Student: How does an antibody grip a site where a bulky tryptophan and open strand backbone lie among arginines and aspartates? It has to combine nonpolar packing with well-placed polar groups. The target is a DUF982 domain-containing protein from Xanthobacter.

Target: MARHWQTPLSRQIWLPDGSTLSTLADCGRVLLRRFAAGQGGAELDAAFQALIGAAEACRPEDVAFAERKVRLFFRTRALL

Starting antibody Fv: VH: QVQLQESGPGLVKPSETLSLTCTVSGFSVSDAEVHWVRQAPGKGLEWLGVIDEDGDTYYNTPFTSRLTISVDTSKNQFSLKLSSVTAADTAVYYCARQHKREDDHWGQGTLVTVSS VL: EIVLTQSPDFQSVTPKEKVTITCRASQSVYSKLHWYQQKPDQSPKLLIKHATNLASGIPSRFSGSGSGTDFTLTINSLEAEDAATYYCQQTDEAPLTFGQGTKLEIK

The two are predicted to dock like this:
């Protein structure tokens, strides 16, 4: 069954290079492409797990939780 | 219910600063991105910049030295200042709310003419 | 900066016909492409969000398709009220950019 990866974030994330993250899929794509295995640690794993959970459930609170985990990960990498 | 209304002087002299406000209702200024877009008479749409929910701004490249977008949360107002204007800055100026889960809302626009 | 090129610039169309307008991006914008309608002396009005999602209150004769670099706005069975200028917009990266516009007239 397809996950709802095109579910929009409650607040778009603007990265320093000007790119935007508007959906759960955008977040997943950036995490996968920019942070190779072993470079992300527990915060990256938590962000991925939260994104998957939100894509499955599509509840506003799950999207908000995933968004907070993604923002936290970027802040700890000084990308926000 | 969500409304945006641009206001400011309709006429600005060359080399001076164009100053506009966008008064909003039906949402908190911390709940959405507000974009500024302009349209020269008979021309297409040009994105100027955005202020996000955290107050961070992103500007179109030609405007980075002349443009300031800001918010006054106590007045539910966004502001645009464009310095050193020329006739090329004559346009209808729009503010627009973007929300990721809801549709966009646009002000009706305000014409600013740059003329001696 | 991502350039959006619309085609055609102008089209005169008979009512009830199908109309297609294309938008090509100079690099992939994924699905972050939106369509706006603007009638004379009015603000732009969102028609399609994220390439394919019909905005609230927009008639079902409007549809959007495409992803990556090639996008299409389709109007099935054109009505007189659809005479307007149509713009695509990308929101994948700053600066956000619009296409040059497509003016649609009714014969």
């Amino acid at each position: 069954m397809a996950r709802h990866w095109q579910t929009p974030l409650s607040r778009q994330i603007w990265l320093p290079d000007g790119s935007t993250l508007s959906t759960l899929a955008d977040c997943g794509r950036v995490l996968l492409r920019r942070f190779a295995a072993g470079q992300g640690g527990a915060e990256l794993d938590a962000a991925f797990q939260a994104l998957i959970g939100a894509a499955e459930a599509c509840r506003p609170e799950d999207v908000a939780f995933a968004e907070r985990k993604v923002r936290l990960f970027f802040r700890t990498r000084a990308l926000l | 219910q969500v409304q945006l209304q641009e206001s400011g002087p309709g006429l600005v002299k060359p080399s001076e600063t164009l100053s506009l406000t966008c008064t909003v209702s039906g949402f908190s200024v911390s709940d959405a991105e507000v974009h500024w877009v302009r349209q020269a008479p008979g021309k297409g749409l040009e994105w100027l910049g955005v202020i996000d929910e955290d107050g961070d701004t992103y500007y179109n490249t030609p405007f980075t030295s002349r443009l300031t977008i800001s918010v006054d949360t106590s007045k539910n107002q966004f502001s645009l200042k464009l310095s050193s204007v020329t006739a090329a800055d004559t346009a209808v100026y729009y503010c627009a709310r973007q929300h990721k889960r809801e549709d966009d809302h646009w002000g009706q626009g305000t014409l600013v003419t740059v003329s001696s | 900066e991502i350039v959006l090129t619309q085609s055609p610039d102008f089209q005169s169309v008979t009512p009830k016909e199908k109309v297609t307008i294309t938008c090509r991006a100079s690099q992939s914008v994924y699905s972050k492409l939106h369509w706006y309608q603007q009638k004379p002396d009015q603000s732009p009005k969102l028609l399609i969000k994220h390439a394919t999602n019909l905005a609230s209150g927009i008639p079902s004769r409007f549809s959007g398709s495409g992803s990556g670099t090639d996008f299409t706005l389709t109007i099935n069975s054109l009505e007189a009220e659809d005479a307007a200028t149509y713009y695509c917009q990308q929101t994948d990266e700053a600066p956000l950019t619009f296409g040059q516009g497509t003016k649609l007239e009714i014969k």

Tutor: Every structure and binding effect here comes from computation rather than measurement. Binder residues carry HC or LC for heavy or light chain, numbered sequentially along each, and unprefixed residues are the target's.

At the start, HC Glu33, HC Val50, HC Tyr58 and LC Leu96 surround Trp14. The third LC loop hydrogen-bonds through its backbone to Gly18 and Thr20, while salt bridges join HC Asp54 to Arg11 and LC Lys32 to Asp26.

Student: HC Lys100 lies against Gln12 and hydrogen-bonds to it. Where does HC K100H stand relative to the start?

Tutor: Far ahead in predicted binding, so it is carried forward. The histidine hydrogen-bonds to the Leu9 backbone and rests against Arg11, Gln12 and Ser22. A compact ring probably suits this target loop better than a flexible positive chain near Arg11.

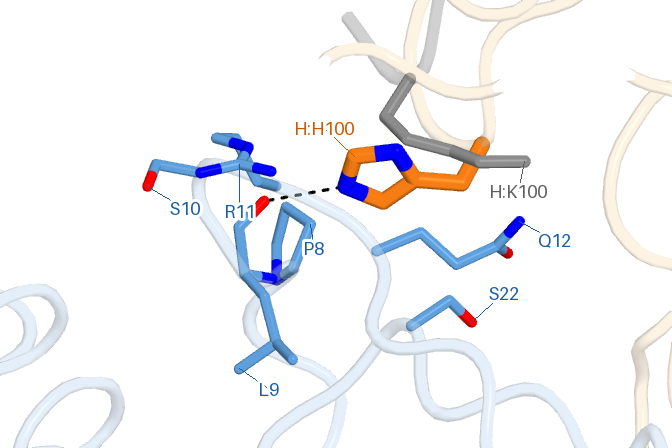
HC K100H beside target Leu9, Arg11, Gln12 and Ser22, with the old side chain overlaid in gray, the new one orange and target residues blue. In every panel, a dashed line is a polar contact in that particular model; the text goes by what most predictions agree on, which may be fewer bonds.

Student: HC Arg101 touches Pro8 and bonds to the Leu9 backbone, while LC Lys32 holds Thr20 and Asp26. Is HC R101I with LC K32N an improvement?

Tutor: No, a large predicted step backward. The variant has no reliable pose, so its contacts cannot be read. Losing the lysine's hydrogen bonds and salt bridge is a plausible cause, but neither mutation is isolated.

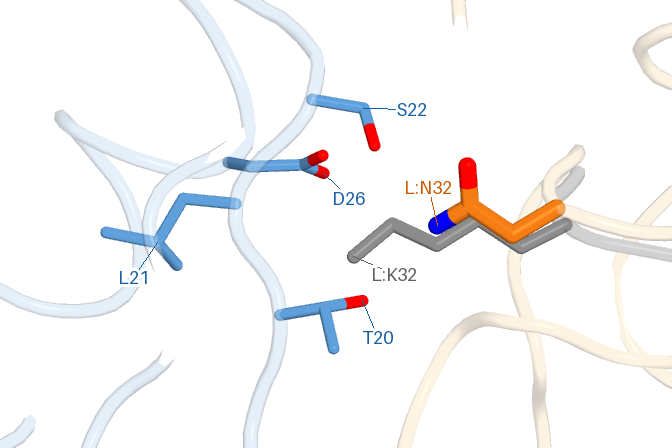
LC K32N with target Thr20, Leu21, Ser22 and Asp26.

Student: LC Tyr30 leans on Arg29 and bonds to Arg33, and LC Leu96 meets Trp14. What's the verdict on LC Y30Q with LC L96V?

Tutor: Unfavourable, with much weaker binding expected. The glutamine hydrogen-bonds to Arg29, and the valine only grazes Trp14, though HC His35 and LC Ala94 now reach it. Reduced packing at either mutated position could be responsible.

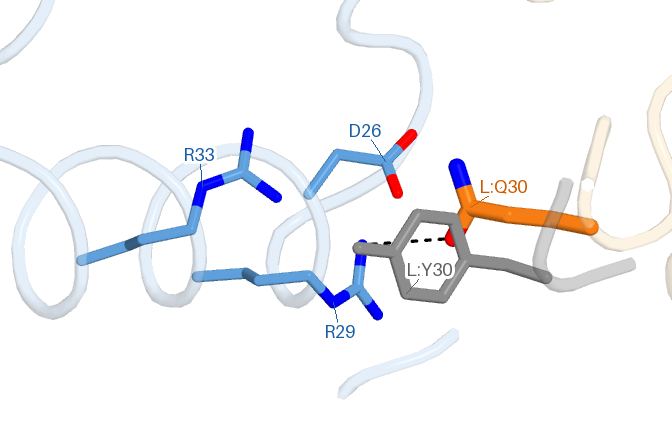
LC Y30Q with target Asp26, Arg29 and Arg33.

Student: HC Tyr58 also flanks Trp14. Is HC Y58N a favourable change?

Tutor: No, it is modelled as unfavourable. Asparagine still touches Trp14, and HC His35 and LC Ala94 again join in, but a small polar amide probably replaces an aromatic face poorly.

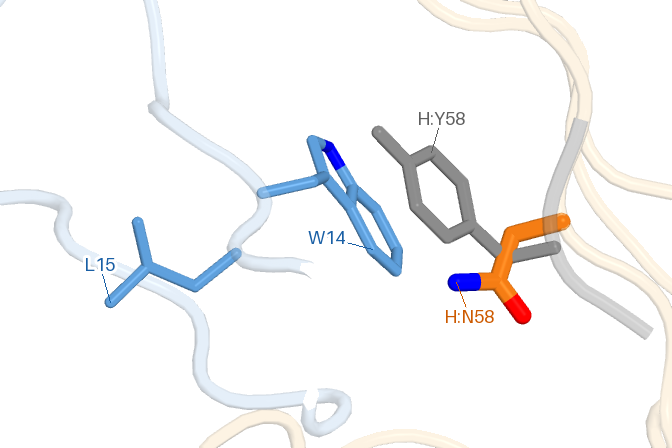
HC Y58N with target Trp14 and Leu15.

Student: Take that same tyrosine, plus LC Glu93, which only brushes Gly18 and Ser19. Where does HC Y58F with LC E93R stand against the best design so far?

Tutor: Ahead in the predictions, and both mutations stay. Phenylalanine contacts Trp14, Pro16 and Gly18, and arginine lies against Ser19, although LC Tyr30 loses its bond to Arg33. Broader ring packing may help, as may removing a negative charge near Asp17.

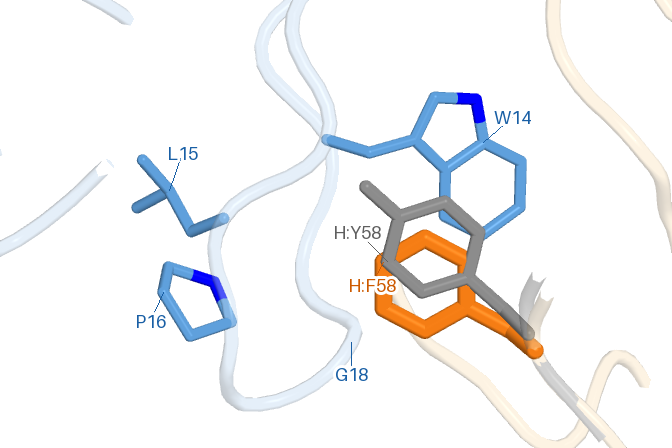
HC Y58F with target Trp14, Leu15, Pro16 and Gly18.

Student: HC Val50 sits against Trp14. Is HC V50I an improvement?

Tutor: No, a computed step backward. Isoleucine touches the same tryptophan, so the contacts don't explain the loss. Its shape may simply fit less comfortably.

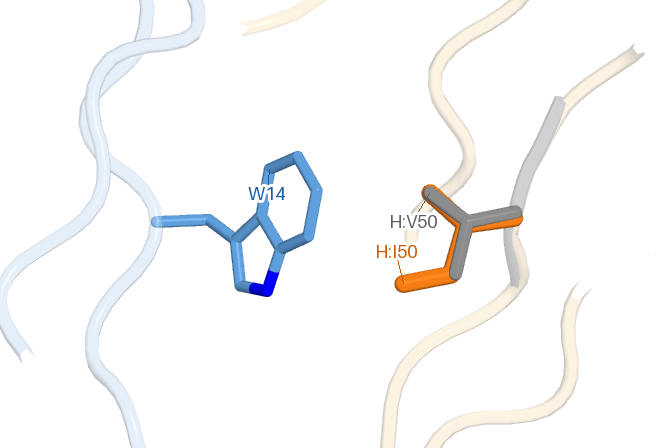
HC V50I with target Trp14.

Student: HC His100 bonds to the Leu9 backbone and nestles against that loop, while LC Tyr30 rests on Arg29. What's the verdict on HC H100P with LC Y30G?

Tutor: Neutral, with predicted binding about unchanged, so neither is kept. Proline touches just Arg11, and glycine makes no lasting contact. However, HC Arg101 gains a bond to the Pro8 backbone and contact with Ser10, and LC Lys32 no longer sits near the like charge of Arg29. These shifts may offset the losses.

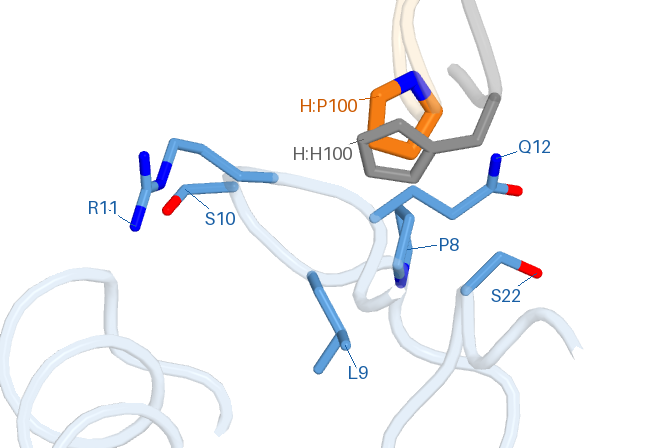
HC H100P with the target loop from Pro8 to Gln12, and Ser22.

Student: HC Asp52 scarcely reaches Trp14. Is HC D52N favourable?

Tutor: Yes, the prediction is favourable, and this becomes the best design so far. Asparagine settles against Trp14. The two side chains are nearly the same size, so a neutral amide is probably easier to bury beside the ring than a carboxylate.

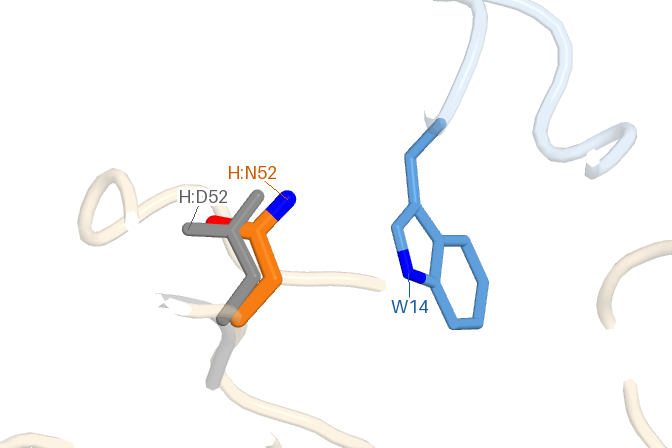
HC D52N with target Trp14.

Student: LC His50 skims Ser22, and LC Arg93 contacts Ser19. Where does LC H50R with LC R93Y stand?

Tutor: Level in modelled binding, and neither is retained. The new arginine finds no steady partner, while tyrosine bonds to the Asp17 backbone and covers Asp17, Gly18 and Ser19. Either those added contacts are worth little or the mutations cancel.

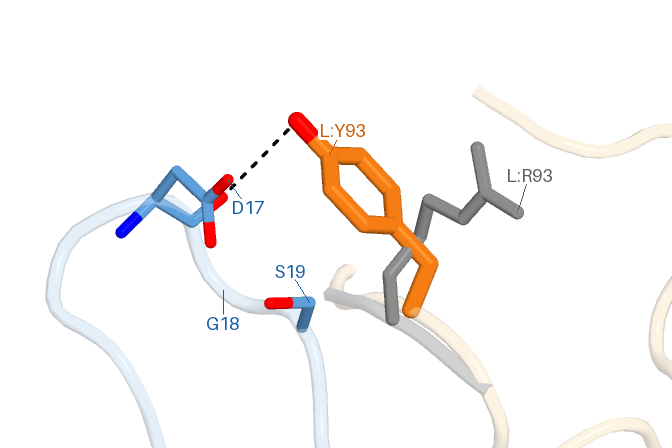
LC R93Y with target Asp17, Gly18 and Ser19.

Student: HC Val50 touches Trp14, and HC Glu53 lies along Arg11. Is HC V50L with HC E53D an improvement?

Tutor: No, it is predicted to be roughly equal and is set aside. Aspartate forms a salt bridge with Arg11 and leucine meets Trp14, but LC Leu96 loses contact with that ring. An electrostatic gain may balance a packing loss.

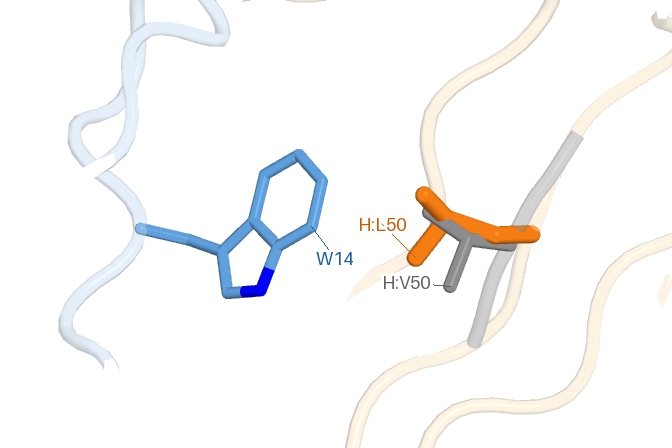
HC V50L with target Trp14.

Student: HC Arg101 now rests on Pro8, and LC Arg93 on Ser19. What's the verdict on HC R101V with LC R93K?

Tutor: Favourable: computed binding improves, and both carry forward. Valine preserves the Pro8 contact, lysine keeps Ser19 and adds a salt bridge to Asp17, and LC Tyr30 regains its bond to Arg33. The new charge pair is an appealing explanation, but the valine could contribute too.

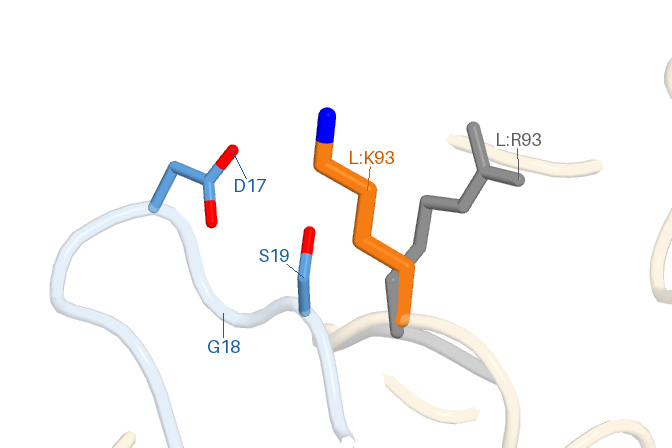
LC R93K with target Asp17, Gly18 and Ser19.

Student: HC Glu33 hydrogen-bonds to Gln12 and Trp14, and the backbone of LC Thr91 bonds to Thr20. Is HC E33T with LC T91L favourable?

Tutor: Neither favourable nor harmful in the predictions, so the design stays as it is. Leucine keeps the backbone bond, which needs no particular side chain. Threonine hardly reaches Trp14, HC His35 and LC Leu96 lose that ring, and LC Lys32 drops a bond to Thr20. The contacts don't explain why this costs so little.

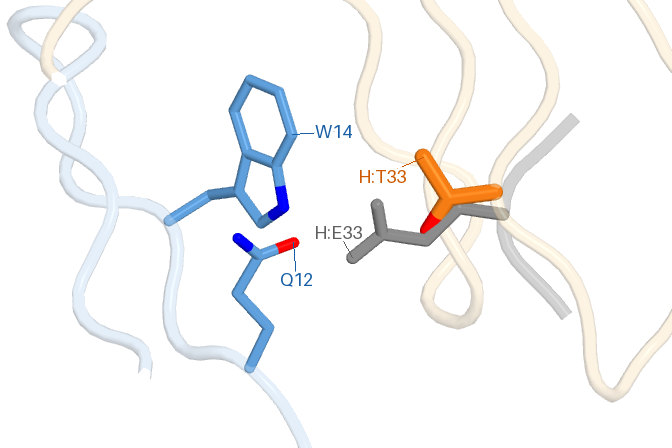
HC E33T with target Gln12 and Trp14.

Student: With HC Glu33 still bonded to Gln12 and Trp14, and LC Lys32 to Thr20 and Asp26, where does HC E33Y with LC K32P stand?

Tutor: Far behind the best design so far in expected binding. Tyrosine touches Gln12 and Trp14 and bonds to the Gln12 backbone, but proline makes no stable contact. HC Asn52 also leaves Trp14, while HC Glu53 gains a salt bridge to Arg11. Both variants that replace LC Lys32 fare very poorly, which suggests it matters, though each carries another mutation.

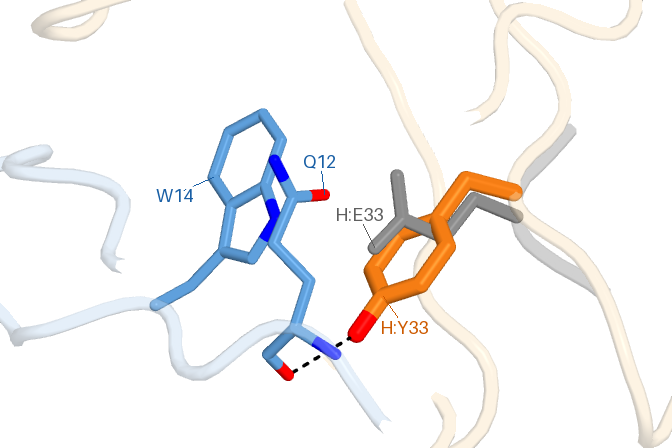
HC E33Y with target Gln12 and Trp14.

Student: HC His100 bonds to the Leu9 backbone and contacts Arg11, Gln12 and Ser22. Is HC H100G an improvement?

Tutor: No, a modelled step backward. Glycine holds nothing steadily, and other contacts go too: HC Val101 with Pro8, HC His35 with Trp14, and a bond from LC Lys32 to Thr20. Glycine probably both empties the space and loosens the binder's loop, whereas proline would at least stiffen it.

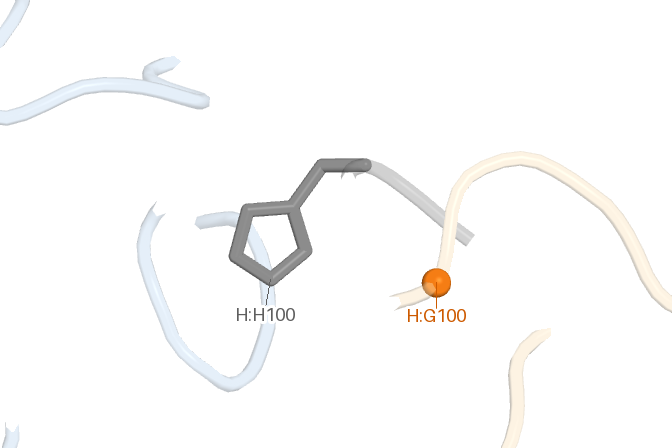
HC H100G with the old binder overlaid on the new pose and no target residue near enough to draw.

Student: What's the verdict on HC V50W with HC H100L, replacing the valine against Trp14 and that same histidine?

Tutor: Unfavourable, with far weaker predicted binding. The new tryptophan touches Trp14, and leucine contacts Leu9, Arg11, Gln12 and Ser22 without the backbone bond. HC Glu33 gives up Gln12 and Trp14 and, like HC Glu53, pairs with Arg11. Crowding around Trp14, the missing hydrogen bond, or both could be to blame.

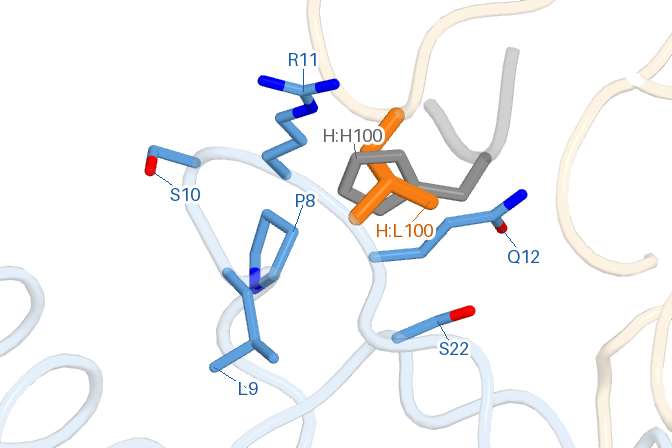
HC H100L with target Leu9, Arg11, Gln12 and Ser22.

Student: HC Asn52 lies against Trp14, while LC Lys93 pairs with Asp17 and touches Ser19. Is HC N52D with LC K93T favourable?

Tutor: No, it is computed to be unfavourable. Aspartate has no steady contact, and threonine merely skims Asp17, Gly18 and Ser19. Undoing the earlier gain at HC 52 probably hurts, and the lost salt bridge may add to the cost.

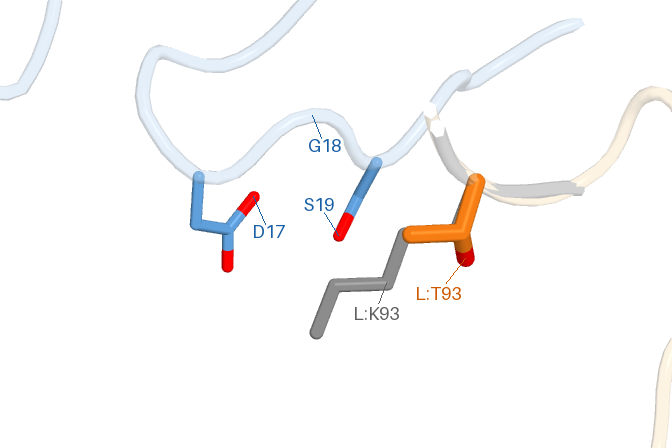
LC K93T with target Asp17, Gly18 and Ser19.

Student: Which design is best overall?

Tutor: The one carrying HC D52N, HC Y58F, HC K100H, HC R101V and LC E93K relative to the start. It is predicted to bind far better than the starting design, with a confidently modelled interface.

Its sequence: VH: QVQLQESGPGLVKPSETLSLTCTVSGFSVSDAEVHWVRQAPGKGLEWLGVINEDGDTFYNTPFTSRLTISVDTSKNQFSLKLSSVTAADTAVYYCARQHHVEDDHWGQGTLVTVSS VL: EIVLTQSPDFQSVTPKEKVTITCRASQSVYSKLHWYQQKPDQSPKLLIKHATNLASGIPSRFSGSGSGTDFTLTINSLEAEDAATYYCQQTDKAPLTFGQGTKLEIK

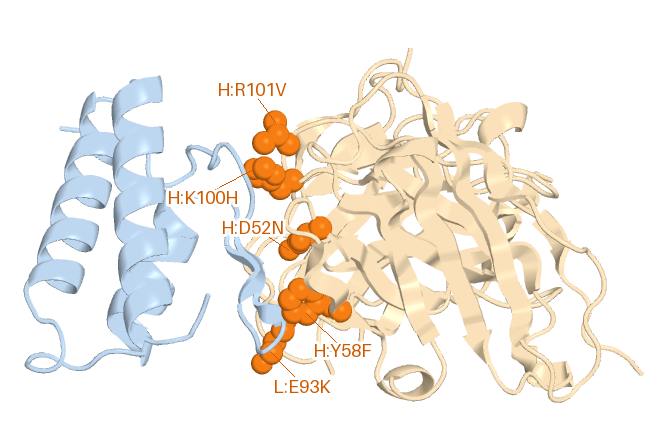
The whole final complex, with the target pale blue, the binder pale orange and side chains that differ from the start as orange spheres.

Student: So what does this target want from a binder?

Tutor: The predictions favour a snug, largely uncharged wall around Trp14: an aromatic ring at HC 58, a neutral amide at HC 52 and a small valine at HC 50, with LC Leu96 alongside. HC Glu33 adds hydrogen bonds, though one paired variant does without them at no clear cost.

Against the loop from Pro8 to Gln12, they favour histidine at HC 100, which both packs and bonds to backbone. Valine suffices at HC 101, and HC Asp54 pairs with Arg11, though no variant tests it.

Along Gly18 and Thr20, the favoured design keeps the backbone bonds of LC 91, LC 92 and LC 94. Lysines at LC 32 and LC 93 flank them and meet Asp26 and Asp17, although the evidence for both comes from paired mutations.

The predictions argue against isoleucine at HC 50, aspartate at HC 52, asparagine at HC 58 and glycine at HC 100. Less certainly, they also warn against putting tryptophan at HC 50, shrinking LC Tyr30 and LC Leu96 together, or giving up LC Lys32.